Designing a minibinder against a class I SAM-dependent methyltransferase

A histidine on one strand of the target offered a binder both a ring to lie against and a hydrogen-bonding partner, with hydrophobic side chains and an arginine nearby. The target was a class I SAM-dependent methyltransferase from Chloroflexota, possibly a single domain of it, and the binder had 63 residues. All structures here were computed, and every gain, loss or tie is likewise an estimate, not a measurement.

Target sequence: MVHALSEARRALRPGGRLIDLRPTMRNRRVELDLAGATLFLGEIDSSCTFSDHVAANASLDAALAAGDIRLEHKTAFAYVTDLDSLADLREFEAGFRRSVMPESIYEQIRLLTADETEDFLIRVRREIMIARYRRMPDTVLTESQ

Starting binder: MSKKERKLTYKFPDGQTITIEQDENGEIVVSSNMGNLVVILGDGSLYLIEVDEDGRIKSKKLN

Predicted complex (target, then binder):
């Protein structure tokens, strides 16, 4: 993240904007919609990524404190991925870089959907943070003539 | 097979937007109606959004 922030600052002109769009440090939640009910099945473990998020936050806090950037907007929102099958969930898992899907989630879905007569939907909920900053002009540190 | 292309659109209070999409090849496409913008994603990737000579907004990955 330190390299990313330095590179971003180099690429922006003064007055430009920086957007930080990252998952929060909350694990994704997996749900099953079946027969008109929503069942919570478990969390996708992304805890090994949390130290990277802490480091990124520290870099942004330092830039804010230095006056290099100014915060314009910050919030969080829910993002939901709908999946129609276990095969789709396996394909979703195949895209993981640093997350772990508990096998118990798959086992629960298999057991709960063993009756092939009912439609079901797998939902993966994720909290996303978005922050927008303004790049400030460089501070003149030397005022000599 | 219901492969939903993953798409995220966020609208800021001032009406400006950003869209993040993942195509069928796994490539990330970032778009916005803001120029002079860098987007940092959770994996550390950077996308520069700038206005070209024709007034069109274009994006490119920096890293």
């Amino acid at each position: 993240m330190v390299h990313a922030l330095s590179e971003a600052r180099r690429a922006l002109r003064p007055g430009g904007r920086l957007i930080d769009l990252r998952p929060t440090m909350r694990n994704r939640r997996v749900e099953l919609d079946l027969a008109g009910a929503t069942l919570f099945l478990g969390e996708i473990d992304s805890s090994c990524t949390f130290s990277d998020h802490v480091a990124a936050n520290a870099s942004l806090d330092a830039a804010l404190a230095a006056g290099d950037i100014r915060l314009e907007h910050k919030t969080a929102f829910a993002y939901v991925t709908d999946l129609d099958s276990l095969a789709d969930l396996r394909e979703f898992e195949a895209g993981f870089r640093r997350s772990v899907m508990p096998e118990s989630i798959y086992e629960q879905i298999r057991l709960l959907t063993a009756d092939e007569t009912e439609d079901f939907l797998i939902r993966v909920r994720r909290e996303i943070m978005i922050a927008r900053y303004r790049r400030m002009p460089d501070t003149v540190l030397t005022e000599s003539q | 097979m219901s492969k939903k292309e993953r798409k995220l659109t966020y609208k800021f209070p001032d009406g400006q937007t950003i869209t993040i999409e993942q195509d069928e090849n796994g490539e990330i496409v970032v778009s916005s109606n803001m120029g002079n913008l860098v987007v940092i994603l959770g994996d550390g990737s950077l996308y520069l959004i700038e206005v070209d000579e024709d007034g069109r907004i274009k994006s490119k990955k920096l890293n």

In the starting model, the binder's fourth strand paired with the target's R17, I19 and L21 through backbone hydrogen bonds. Its first strand laid L8, Y10 and F12 across the surface around the histidine, target H73. Each variant was made from the running best and compared with it.

1. K4F came out ahead in the prediction. The lysine, in a binder loop, had made no lasting contact, whereas phenylalanine nestled against target L83, D88, E91 and F92. Covering this partly hydrophobic patch with a ring probably outweighed the contact lost between binder L8 and target L21. The variant became the running best.

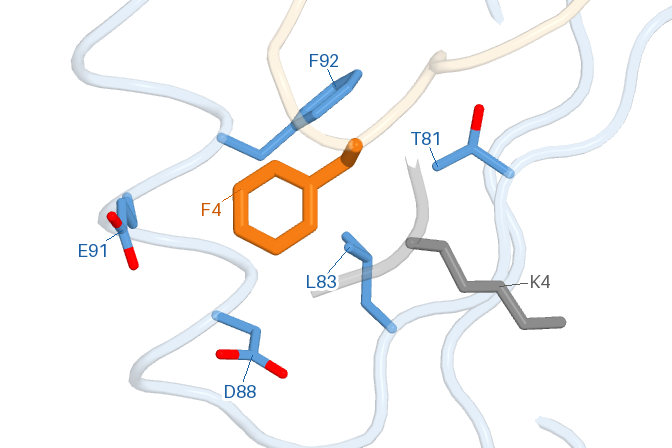
K4F beside target L83, D88, E91 and F92, with the old side chain in gray, the new one in orange and the target's residues in blue. These views use one predicted model apiece and draw its polar contacts as dashes; some don't hold up in repeat predictions, and the text doesn't count them.

2. G42P left predicted binding essentially unchanged. The glycine, just beyond the binder's fourth strand, had formed a backbone hydrogen bond with target L21. Proline, which has no amide hydrogen, gave up that bond and rested against target L21 and P23. The exchange appeared to be even, and glycine was kept.

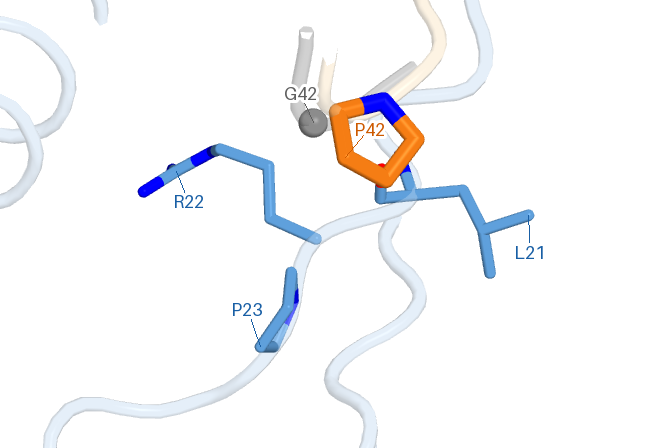
G42P with target L21, R22 and P23.

3. With F12N, the modelled interface deteriorated sharply. The phenylalanine, on the binder's first strand, had lain against target I19, H73, I130 and R132. Asparagine only grazed R132, and binder Y10 stopped packing against H73. A small polar group presumably could not cover this surface, and the mutation was discarded.

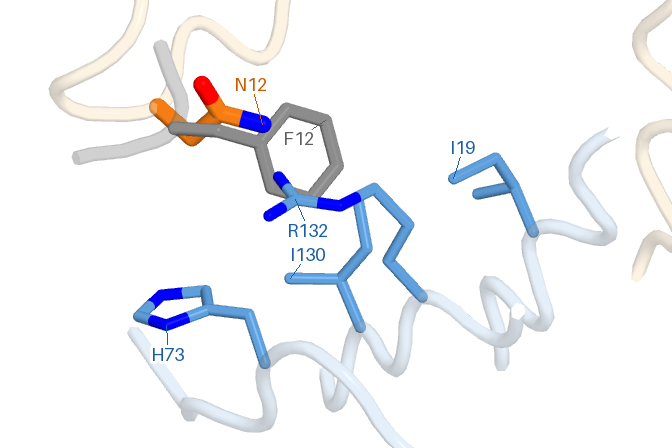
F12N with target I19, H73, I130 and R132.

4. L8I made no appreciable difference to the prediction. Leucine on the binder's first strand had touched target F77, Y79 and I128, and isoleucine reached only the aromatic pair. Either aliphatic shape seemed adequate against those rings. Leucine stayed.

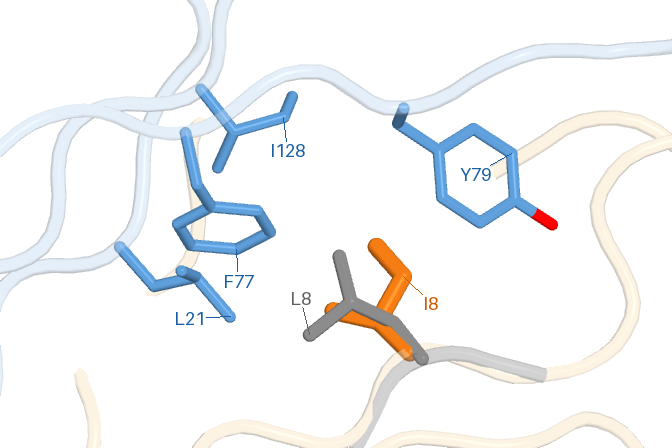
L8I with target L21, F77, Y79 and I128.

5. G44D fell far behind in the prediction. The glycine, on the binder's fifth strand, had only brushed target A4. Aspartate formed a salt bridge with target R28 and hydrogen bonds along R97 to S99, all outside the original site. Meanwhile, binder I40 lost target M1 and binder L46 lost target A4. The new bonds may have come at the price of a distorted fit, and the variant was dropped.

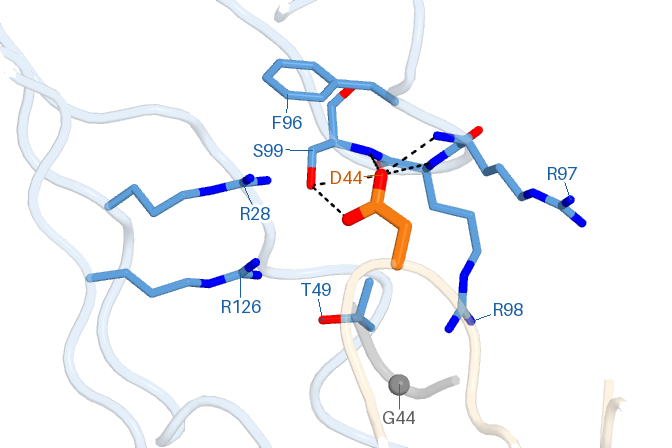
G44D with target R28 and F96 to S99, the old binder superimposed on the new pose.

6. Predicted binding held steady with F4H. Like the phenylalanine in this binder loop, histidine lay against target L83, D88, E91 and F92, and it added a hydrogen bond to E91. This suggested that a flat ring suited the patch even when partly polar. The running best retained F4.

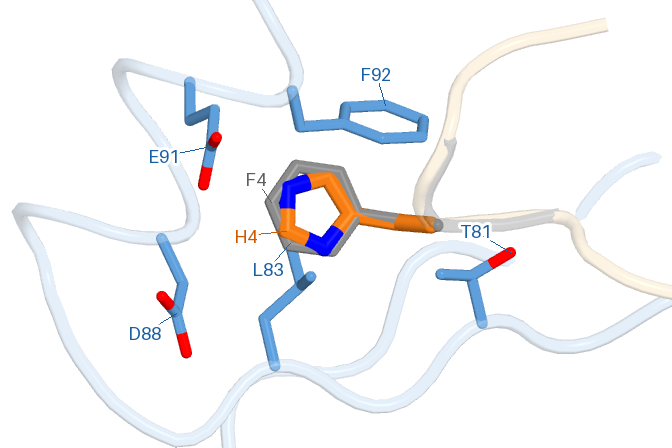
F4H with target L83, D88, E91 and F92.

7. Y10L made the modelled interaction much weaker. The tyrosine, on the binder's first strand, had hydrogen-bonded to target H73 and touched H73, T75, F77 and I130. Leucine kept only F77 and I130, and the backbone bond from binder K7 to target Y79 also disappeared. The ring's reach, its hydroxyl or both probably mattered, and tyrosine remained.

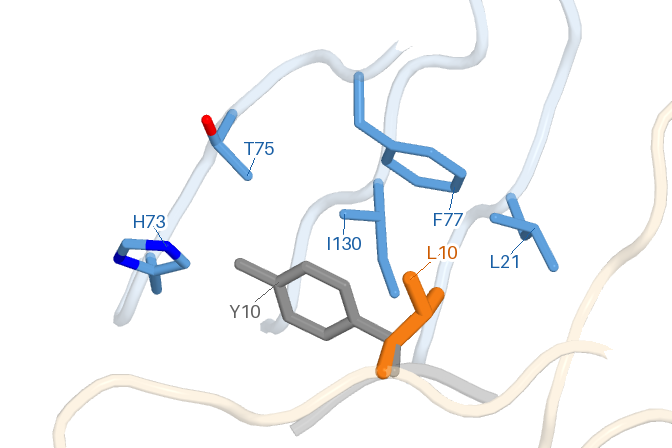
Y10L with target H73, T75, F77 and I130.

8. With Q16N, predicted binding was improved. Glutamine on the binder's second strand had hydrogen-bonded to target R17 and R132, while the shorter asparagine scarcely reached R132. The contacts did not explain the gain, although exposed hydrogen bonds often contribute little because water competes for them. This variant, carrying K4F + Q16N, became the running best.

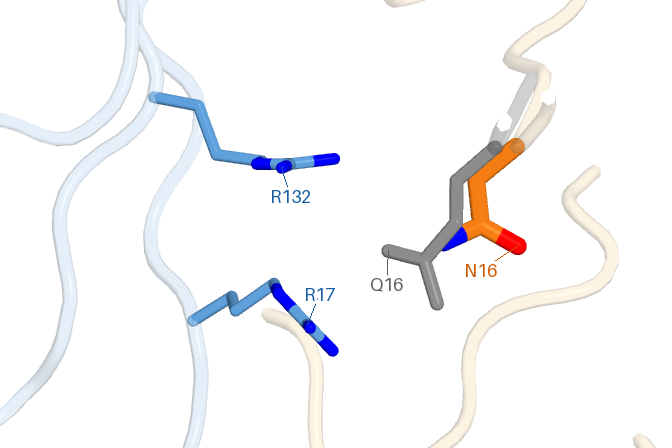
Q16N with target R17 and R132.

9. G44D, now made alongside N16, greatly reduced predicted binding. Where glycine had skimmed target A4, aspartate again engaged target R28 and R97 to S99, and this time binder L46 lost target E7. The repeat supported the inference that a charged side chain here disturbed the fit, perhaps also by removing glycine's backbone freedom. It was not adopted.

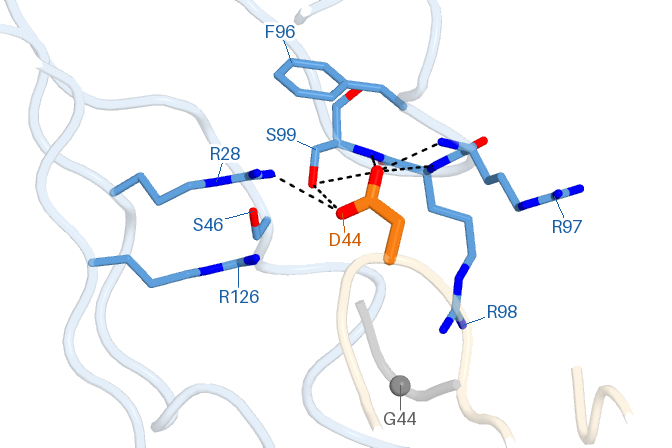
G44D with target R28 and R97 to S99, the old binder superimposed on the new pose.

10. F12M was expected to hurt badly. Methionine preserved the phenylalanine's contacts with target I19, I130 and R132 but missed H73, and binder Y10 again ceased to pack against that histidine. Hydrophobicity alone was apparently insufficient at this first-strand position, so phenylalanine was kept.

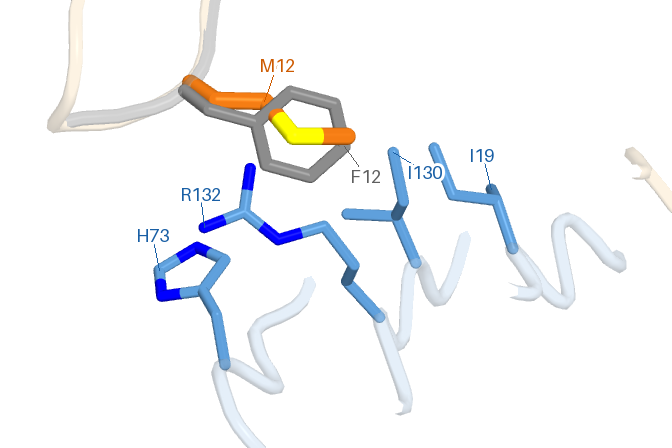
F12M with target I19, H73, I130 and R132.

11. F12W finished about level in the prediction. Tryptophan covered target I19, H73, I130 and R132, as phenylalanine had. Binder Y10 lost its hydrogen bond to H73 and binder N36 lost target R13, while binder V38 and I40 gained hydrophobic contacts. Set beside asparagine and methionine, this pointed to a preference for an aromatic ring. The mutation was not carried forward.

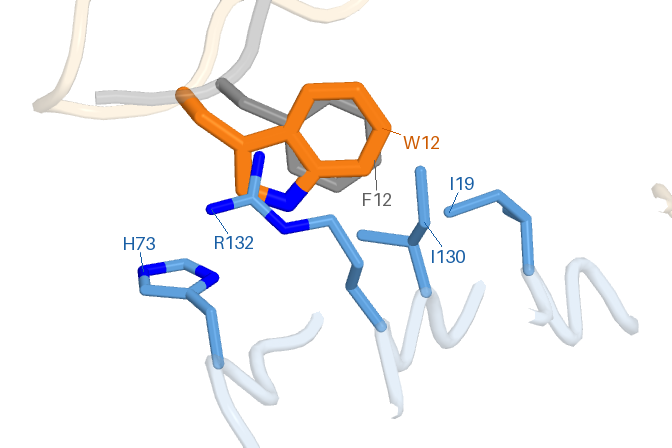
F12W with target I19, H73, I130 and R132.

12. The modelled interaction was about as strong with I20V. Isoleucine on the binder's second strand had leaned on target L21, which the shorter valine hardly reached, and binder L8 picked up target I128. The L21 contact was probably minor or easily compensated. Isoleucine was retained.

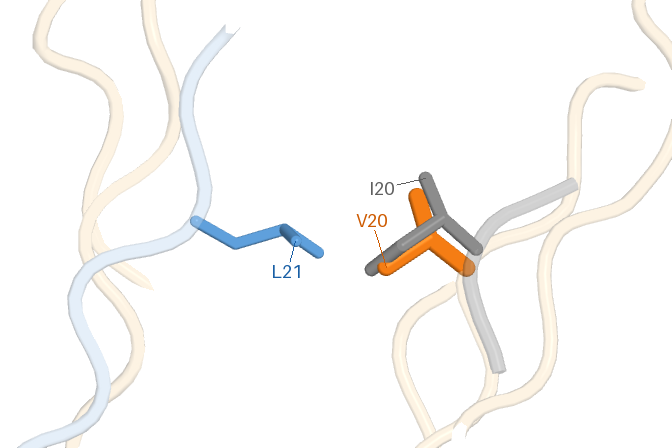
I20V with target L21.

13. L46W caused a large drop in predicted binding. Leucine on the binder's fifth strand had rested against A4 and E7 of a target helix. Tryptophan spread over target M1, A4, L5, A8 and L18, and binder I40 lost its own contact with M1. The bulky ring may have crowded the helix and its neighbors despite touching more of the target. The variant was set aside.

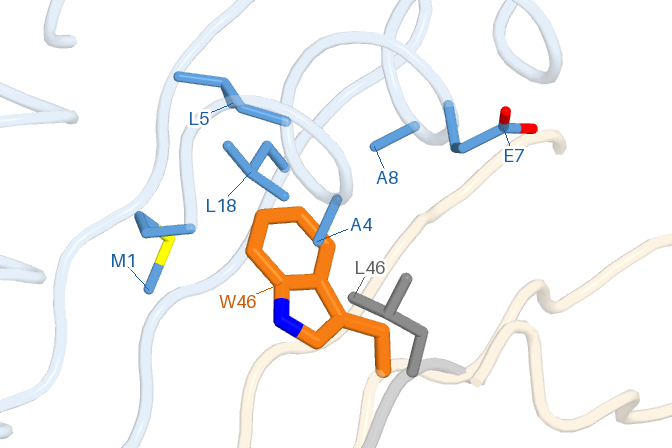
L46W with target M1, A4, L5, E7, A8 and L18.

14. V38W came out behind in the prediction. Valine on the binder's fourth strand had fitted among target A8, L12 and L18. Tryptophan kept the backbone pairing but traded L18 for A11, while binder N36 lost target R13 and binder I40 lost target M1. The space between helix and strand seemed better suited to a compact side chain, and valine stayed.

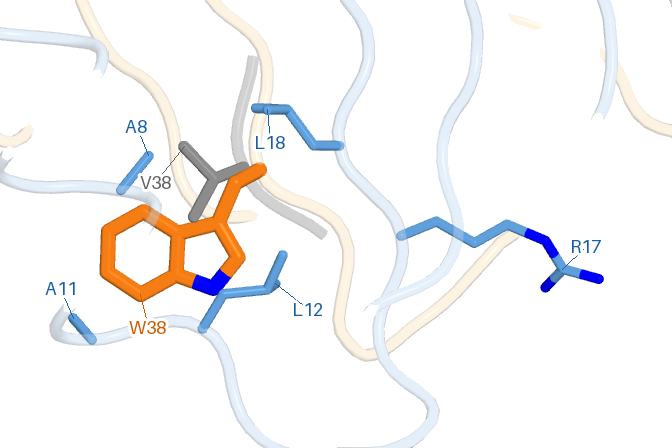
V38W with target A8, A11, L12, R17 and L18.

15. The modelled interface deteriorated severely with V39P. Valine had sat against target I19, with which proline made only glancing contact, and binder L46 lost target E7. Proline restricts the backbone and cannot donate a hydrogen bond, so it probably strained the binder's fourth strand in the middle of its pairing with the target. It was rejected.

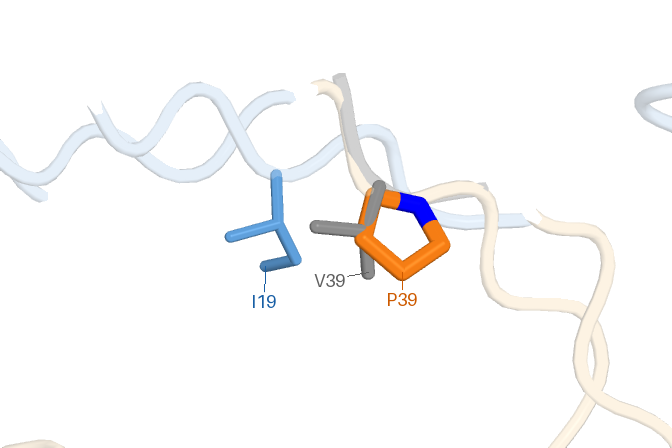
V39P with target I19.

16. E5L was expected neither to help nor to hurt. The glutamate, in a binder loop, had hydrogen-bonded to target Y79 through its backbone. Leucine made little contact with Y79, but the backbone of binder R6 took over the bond, which likely explained the tie. The running best kept E5.

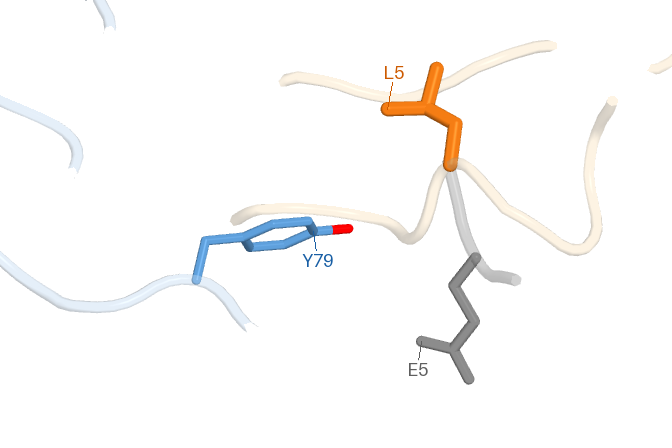
E5L with target Y79.

17. F12D reduced predicted binding. Aspartate replaced the ring's packing against target I19, H73, I130 and R132 with a salt bridge to R132, and binder Y10 once more lost its packing against H73. The charge pairing may explain why the penalty was milder than with asparagine or methionine, but it did not make up for the ring. Phenylalanine remained.

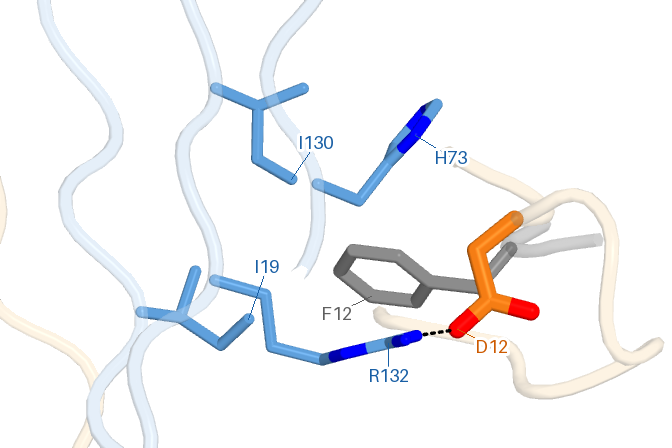
F12D with target I19, H73, I130 and R132.

18. With N36E, the modelled interaction got weaker. Asparagine on the binder's fourth strand had hydrogen-bonded to the backbone of target R13, touched R13 and G16, and paired backbone to backbone with R17. Glutamate only skirted these residues. Being longer and unable to donate a side-chain hydrogen bond, it probably could not anchor this end of the strand. It was not kept.

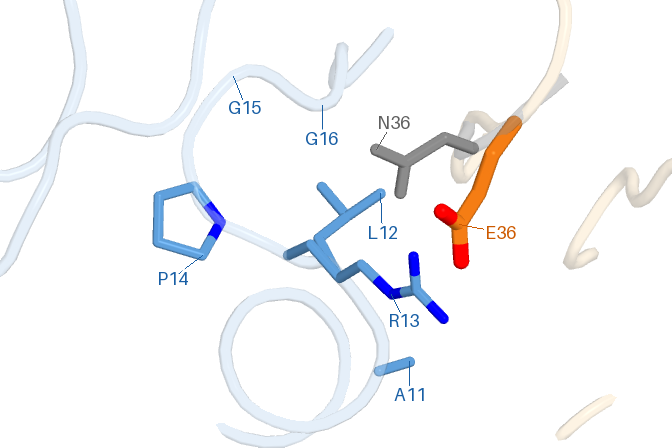
N36E with target A11 to G16.

The best design overall was K4F + Q16N, which came out ahead of the starting binder in the prediction and had a confidently modelled interface.

Final binder: MSKFERKLTYKFPDGNTITIEQDENGEIVVSSNMGNLVVILGDGSLYLIEVDEDGRIKSKKLN

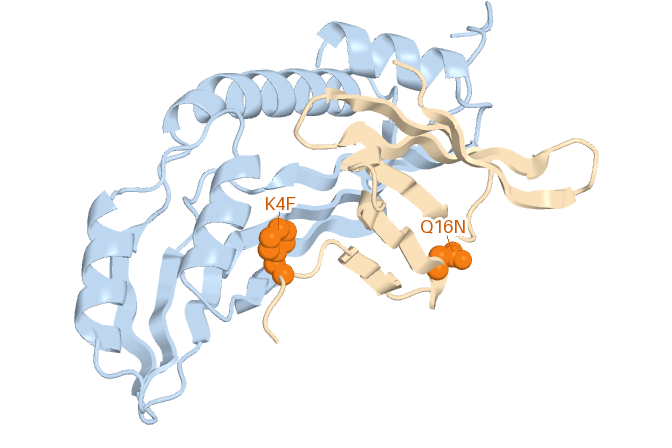
The final complex, with the target in pale blue, the binder in pale orange and the side chains changed by K4F + Q16N as orange spheres.

Against this target, the predictions favored an intact binder strand paired with target R17 to L21, with asparagine at binder position 36, a compact hydrophobic residue at 38 and valine rather than proline at 39. They also favored aromatic rings around target H73: tyrosine at binder position 10, and phenylalanine or tryptophan at 12. Another ring, phenylalanine or histidine at binder position 4, suited the patch at target L83 and F92. Asparagine was preferred to glutamine at binder position 16, while positions 5, 8, 20 and 42 tolerated the substitutions tried.

The changes to avoid, according to the predictions, were removing the ring at binder position 10 or 12, placing tryptophan against the target helix at 38 or 46, and introducing proline at 39, glutamate at 36 or aspartate at 44. Added salt bridges and broader contact did not by themselves improve predicted binding, and the models appeared to favor side chains that fitted their patch without disturbing their neighbors.